# Recognition of a Mixed Helical and Loop Surface on an ATP Synthase Epsilon Chain

The target was the ATP synthase epsilon chain from Clostridiaceae, a small subunit of the enzyme's rotary machinery. The site posed a problem of mixed chemistry. Its helices set leucine and isoleucine side chains among many lysines and glutamates, while a neighboring strand and loop offered glutamates, a serine, a lysine and exposed backbone. A binder had to cover greasy patches without burying charges unpaired.

The binder was an antibody Fv. Its residues carry the prefix H: for the heavy chain or L: for the light chain; residues without a prefix belong to the target. Numbering runs sequentially along each chain. No laboratory binding data inform this account: structures and effects alike were predicted. Each mutant was compared with the current lead, the best design up to that point.

Target sequence: MKEIILNIITPEKKFFSGTITKLITEDKEGSLGILPGHMSMVKSLLPHICTFKTKEEKEMKAFISSGILKVDKGSIDILCDSAEWPEDIDVNRAKKAQERAEERIKTMPEGTDIKRAELALKRALIRTKIRNI

Starting binder sequence: VH: QVQLQQSGAELMKPGASVKISCKATGYSITDSNMAWVKQRPGHGLEWIGEINPENGKTNYNEKFKGKATFTADTSSNTAYMQLSSLTSEDSAVYYCARAGFIIGTMFYWGQGTTLTVSS VL: DIQMTQTTSSLSASLGDRVTISCRASQDVIFGLNWYQQKPDGTVKLLIYYADNLYSGVPSRFSGSGSGTDYSLTISNLEQEDIATYFCQQIYSYPLTFGGGTKLEIK

## 1. H:Phe101→His with L:Tyr50→Leu

H:Phe101, in the third heavy-chain loop, lay against Ile114 and Lys115, and its backbone hydrogen-bonded to Glu118. L:Tyr50, in the second light-chain loop, covered Leu125, Ile126 and Lys129. Both were replaced together.

Against the current lead, the double mutant was predicted to lose heavily on affinity, and the starting design remained the lead. The model gave no dependable placement for either new side chain, so new contacts could not be read. Histidine is more polar than phenylalanine, and leucine lacks tyrosine's ring and hydroxyl; either change may have hurt, and the pair does not say which mattered more.

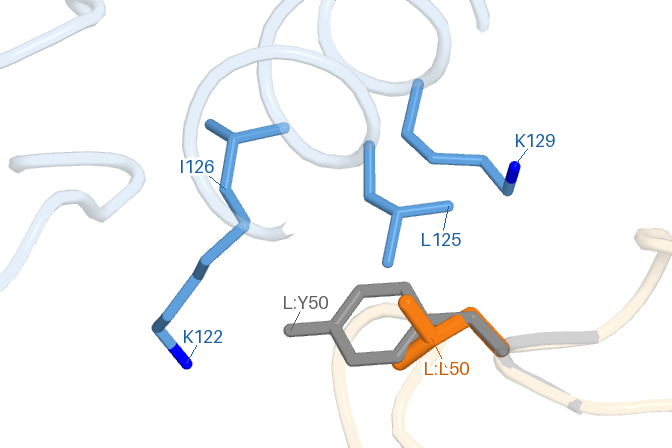
L:Tyr50→Leu laid onto the earlier design's pose, with the old side chain in gray, the new one in orange and target residues Lys122, Leu125, Ile126 and Lys129 in blue. Here and below, any dashes link polar atoms that lie close in one sampled model; only those that persist from model to model count as bonds in the text.

## 2. H:Asp31→Asn with H:Gly100→Asn

H:Asp31, in the first heavy-chain loop, rested on Met108. H:Gly100, in the third, had no side chain to offer and only grazed Glu118. The first replacement removed a negative charge; the second added a polar side chain.

The H:Asp31→Asn, H:Gly100→Asn mutant was scored, and the predicted verdict was beneficial. Both replacements were carried forward in a new lead. H:Asn31 kept its contact with Met108, while H:Asn100 now lay against Glu118. Elsewhere, L:Tyr92 gained contact with Glu26, and the backbones of L:Tyr94 and Glu29 became hydrogen-bonded. The added side chain at H:100 probably contributed, although this mutant alone could not separate the two changes.

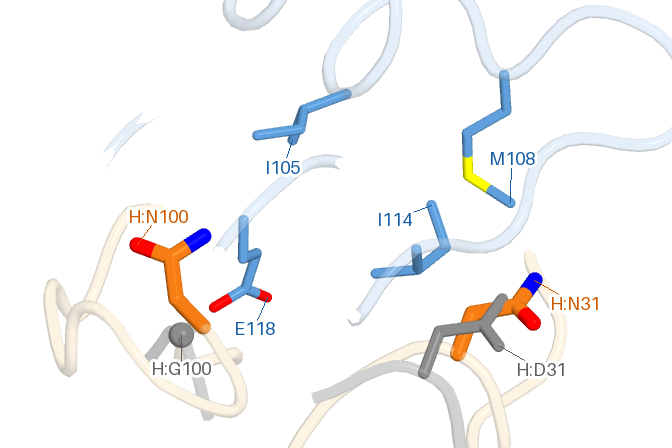
H:Asp31→Asn and H:Gly100→Asn near target residues Ile105, Met108, Ile114 and Glu118.

## 3. L:Tyr50→Lys

In the current lead, L:Tyr50 still covered Leu125 and Lys129. Here it was replaced alone, by a long, positively charged side chain.

Consider L:Tyr50→Lys. Relative to the current lead, the predicted affinity was lowered, and by a large margin; the lead stood. No reliable position emerged for the lysine, so its contacts remained unknown. A likely reason is that the replacement removed an aromatic ring from Leu125 and brought a second positive charge toward Lys129.

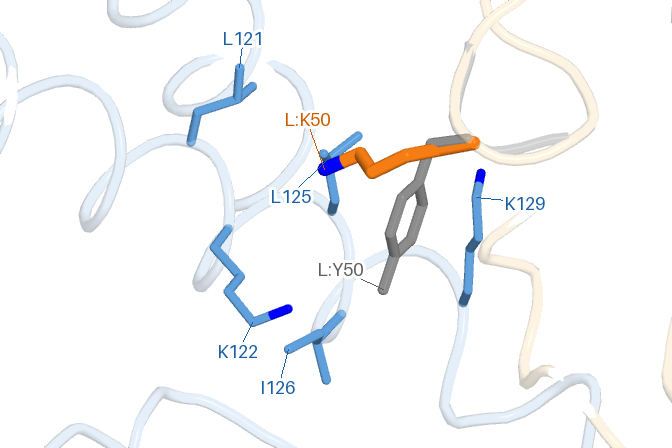
L:Tyr50→Lys laid onto the earlier design's pose, with target residues Leu121, Lys122, Leu125, Ile126 and Lys129.

## 4. H:Asn100→Tyr with H:Ile103→Val

H:Asn100 touched Glu118. Nearby, H:Ile103 covered Leu121 and Lys122, and its backbone hydrogen-bonded to Glu118. The mutant placed a large aromatic residue at the first position and trimmed the second.

Note on H:Asn100→Tyr with H:Ile103→Val: predicted binding went down, and the lead was kept. H:Tyr100 reached both Ile105 and Glu118, so contact was not lacking there. H:Val103 touched Leu121 and Leu125, but lost Lys122 and the backbone bond to Glu118. The backbone pairing between L:Tyr94 and Glu29 also disappeared. These lost bonds may have outweighed the tyrosine's extra contact, though the two replacements were not separated.

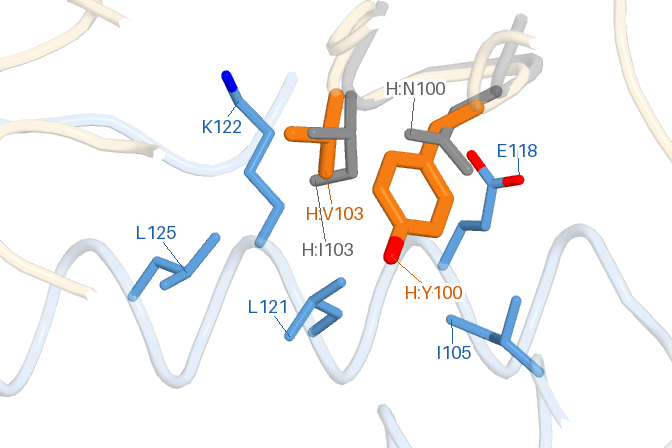
H:Ile103→Val and H:Asn100→Tyr beside target residues Ile105, Glu118, Leu121, Lys122 and Leu125.

## 5. H:Gly104→Lys

H:Gly104, also in the third heavy-chain loop, made no lasting contact with the target. Lysine gave this position a long, charged side chain.

Against the current lead, the H:Gly104→Lys mutant was predicted to win on affinity. It became the new lead, with H:Lys104 carried forward. The new side chain hydrogen-bonded to the backbone of Lys28. Its length and polarity probably let it use exposed backbone that glycine, having no side chain, had left unanswered.

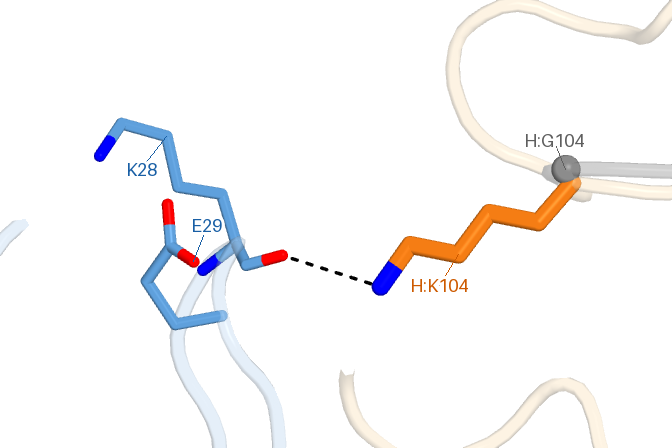
H:Gly104→Lys near target residues Lys28 and Glu29.

## 6. H:Asn100→Ala

This mutant returned to H:Asn100, which still lay against Glu118, and cut its side chain back to a methyl group with no other change.

The H:Asn100→Ala mutant was scored, and the predicted verdict was detrimental; asparagine stayed in the lead. H:Ala100 had only marginal contact with Glu118, and L:Phe31 lost its contact with Asn132. As a single replacement, this tied the predicted loss to the asparagine side chain, whose size and polarity probably suited the glutamate.

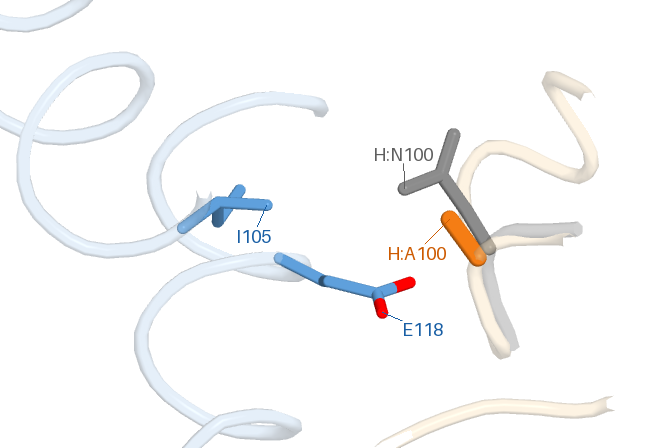
H:Asn100→Ala near target residues Ile105 and Glu118.

## 7. L:Ile30→Ser with L:Phe31→Asp

Both residues sat in the first light-chain loop. L:Ile30 covered Ile49, while L:Phe31 lay across Lys129, Asn132 and Ile133. The replacements exchanged two hydrophobic side chains for a small polar one and an acid.

Consider L:Ile30→Ser with L:Phe31→Asp. Relative to the current lead, the affinity was predicted to be lowered, and the lead did not change. L:Ser30 hydrogen-bonded to Lys129 through both backbone and side chain, and L:Asp31 formed a salt bridge with the same lysine. In exchange, L:Asp52 lost its own salt bridge to Lys129, and contacts with Ile49 and Ile133 vanished. The new polar bonds probably did not repay the lost hydrophobic cover.

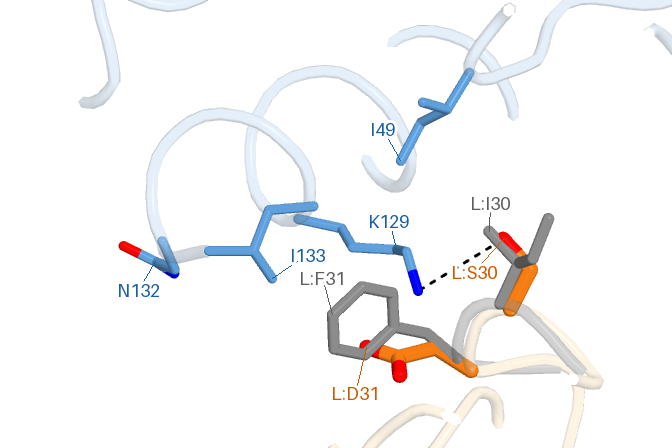
L:Phe31→Asp and L:Ile30→Ser near target residues Ile49, Lys129, Asn132 and Ile133.

## 8. H:Ile102→Gly with L:Tyr50→Leu

H:Ile102 covered Leu46, Lys115, Glu118 and Leu119, with a backbone hydrogen bond to Glu118. L:Tyr50 touched Leu125 and Ile126 and hydrogen-bonded to Lys122. One side chain was removed outright, and the other lost its ring and hydroxyl.

Note on H:Ile102→Gly with L:Tyr50→Leu: predicted binding went down steeply, leaving the lead in place. Neither replacement could be positioned with confidence. Glycine had nothing with which to cover Leu46 and Leu119, and leucine could not form tyrosine's hydrogen bond; both losses plausibly contributed, in unknown shares.

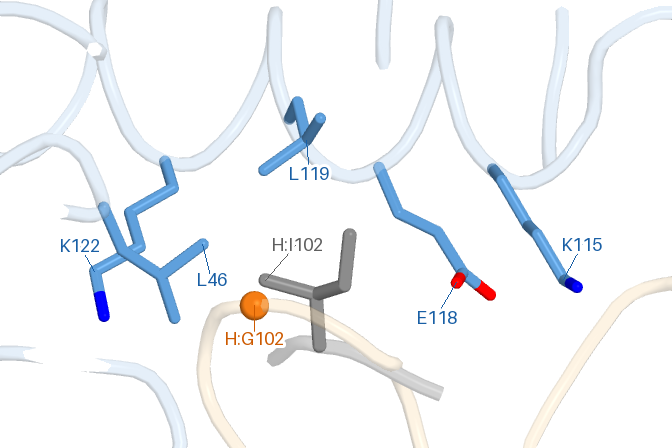
H:Ile102→Gly near target residues Leu46, Lys115, Glu118, Leu119 and Lys122.

## 9. H:Phe101→Tyr with L:Asp52→Tyr

H:Phe101 kept its contacts with Ile114 and Lys115 and its backbone bond to Glu118. L:Asp52, in the second light-chain loop, formed a salt bridge with Lys129. Tyrosine replaced both.

Against the current lead, this double mutant was predicted to lose on affinity and was not adopted. H:Tyr101 reproduced every listed contact of the phenylalanine. L:Tyr52 still touched Lys129, but without a charge to pair with it. The missing salt bridge is the likelier cause, although an effect of the added hydroxyl at H:101 cannot be excluded.

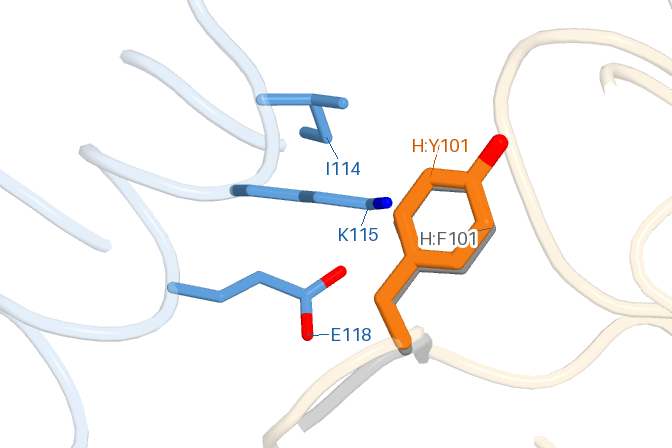
H:Phe101→Tyr near target residues Ile114, Lys115 and Glu118.

## 10. H:Asn59→Asp

H:Asn59, in the second heavy-chain loop, made only glancing contact with Glu29. The replacement was close in size but negatively charged.

The H:Asn59→Asp mutant was scored, and the predicted verdict was inconsequential; the lead kept its asparagine. H:Asp59 sat near Glu29, a like charge. Such a pairing would be expected to be unfavorable, but the contact was peripheral, which may explain the small effect.

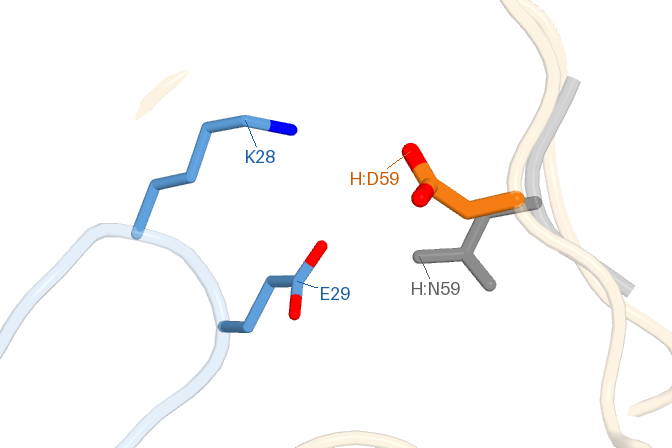
H:Asn59→Asp near target residues Lys28 and Glu29.

## 11. L:Ser56→Phe with L:Tyr94→Thr

L:Ser56, in the second light-chain loop, hydrogen-bonded to Lys106. L:Tyr94, in the third, lay against Glu29 and paired with it backbone to backbone. The mutant enlarged one side chain and shortened the other.

Consider L:Ser56→Phe with L:Tyr94→Thr. Relative to the current lead, the predicted affinity was neither raised nor lowered, and neither replacement was carried forward. L:Phe56 covered Glu102 and Lys106. L:Thr94 kept the backbone pairing and added side-chain hydrogen bonds to Glu29, while H:Lys104 lost its bond to the backbone of Lys28. Gains and losses may simply have offset one another.

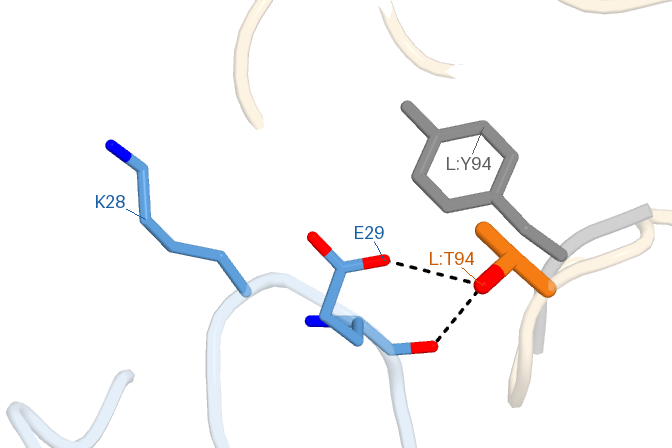
L:Tyr94→Thr near target residues Lys28 and Glu29.

## 12. H:Pro53→Ala with L:Tyr92→Leu

H:Pro53, in the second heavy-chain loop, had no lasting target contact. L:Tyr92, in the third light-chain loop, touched Glu26 and Ser31 and hydrogen-bonded to Ser31.

Note on H:Pro53→Ala with L:Tyr92→Leu: predicted binding went up, and both replacements entered a new lead. H:Ala53 remained without a contact. L:Leu92 still covered Glu26 and Ser31, and although the tyrosine's hydrogen bond was gone, the side chain of L:Ser93 now bonded to the backbone of Ser31. That substitute bond may have made the hydroxyl dispensable, but the contacts do not show which replacement brought the gain.

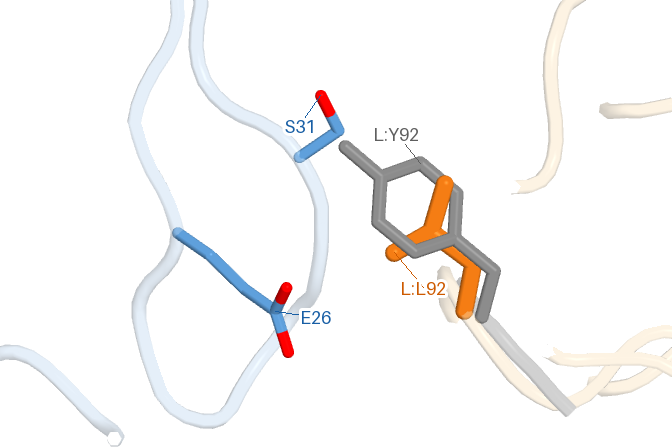
L:Tyr92→Leu near target residues Glu26 and Ser31.

## 13. H:Phe101→Val with L:Asp52→Glu

The same two positions as in the ninth mutant were changed again. H:Phe101 still covered Ile114 and Lys115 and bonded through its backbone to Glu118; L:Asp52 still paired with Lys129.

Against the current lead, the double mutant was predicted to lose on affinity, and the lead was retained. L:Glu52 preserved the salt bridge and also lay against Lys129. H:Val101 kept only the backbone bond, and H:Glu54 lost its salt bridge with Lys115. Valine was probably too small to cover Ile114, though the longer acid at L:52 may have had its own cost.

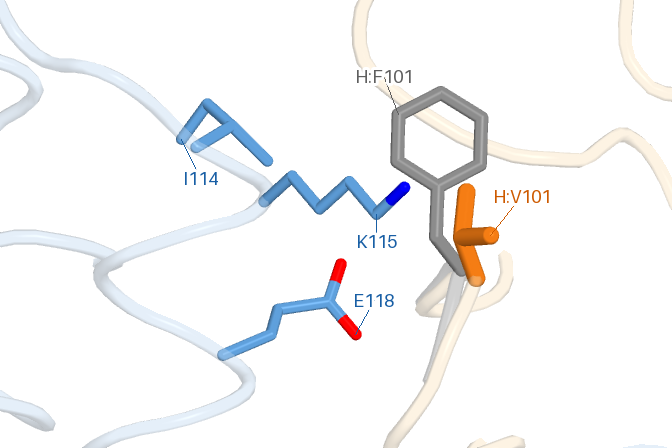
H:Phe101→Val near target residues Ile114, Lys115 and Glu118.

## 14. L:Tyr49→Trp

L:Tyr49, a framework residue, hydrogen-bonded to Glu102 and lay against Leu125. Tryptophan offered a larger aromatic surface.

The L:Tyr49→Trp mutant was scored, and the predicted verdict was inconsequential, so tyrosine remained. L:Trp49 covered Glu102, Leu121 and Leu125, but the hydrogen bond to Glu102 was lost, as was the one between L:Tyr50 and Lys122. Wider aromatic contact may have balanced the missing polar bonds.

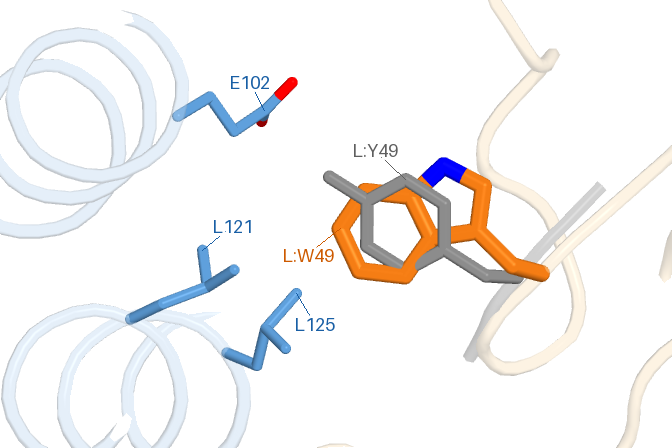
L:Tyr49→Trp near target residues Glu102, Leu121 and Leu125.

## The final lead

The best design overall was the mutant from the twelfth comparison, carrying H:Asp31→Asn, H:Gly100→Asn, H:Gly104→Lys, H:Pro53→Ala and L:Tyr92→Leu. Its predicted affinity was far better than that of the starting design.

Final binder sequence: VH: QVQLQQSGAELMKPGASVKISCKATGYSITNSNMAWVKQRPGHGLEWIGEINAENGKTNYNEKFKGKATFTADTSSNTAYMQLSSLTSEDSAVYYCARANFIIKTMFYWGQGTTLTVSS VL: DIQMTQTTSSLSASLGDRVTISCRASQDVIFGLNWYQQKPDGTVKLLIYYADNLYSGVPSRFSGSGSGTDYSLTISNLEQEDIATYFCQQILSYPLTFGGGTKLEIK

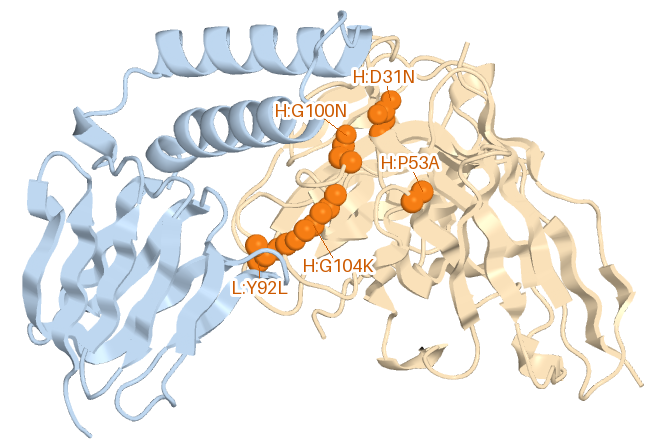
The whole final complex, with the target in pale blue, the binder in pale orange and the side chains that differ from the start as orange spheres.

## What this site asks of a binder

The predictions favored a hydrophobic third heavy-chain loop with polar neighbors. At H:101, phenylalanine outlasted histidine, tyrosine and valine, though each came with a second change. Isoleucine was likewise kept at H:102 and H:103, where the smaller residues tried also arrived in pairs. The clearest heavy-chain lessons came from single replacements: asparagine rather than alanine at H:100, beside Glu118, and lysine rather than glycine at H:104, reaching the backbone of Lys28.

On the light chain, L:Tyr50 deserved the most protection. Lysine alone was predicted to be severely harmful there, and leucine appeared in two mutants that fared as badly. An acid at L:52 suited Lys129, with aspartate the safest choice, although neither alternative was tested alone. Hydrophobic residues at L:30 and L:31 were favored over a polar pair, even one that bonded to Lys129.

Other positions looked more forgiving. L:49 accepted tyrosine or tryptophan, H:59 accepted asparagine or aspartate, and the joint change at L:56 and L:94 was neutral. Leucine at L:92 belonged to an improved pair, so its own value remains uncertain.

What to avoid follows from the same pattern: positive charge at L:50, loss of side-chain bulk in the third heavy-chain loop, and trading hydrophobic cover for extra polar bonds to a lysine already paired.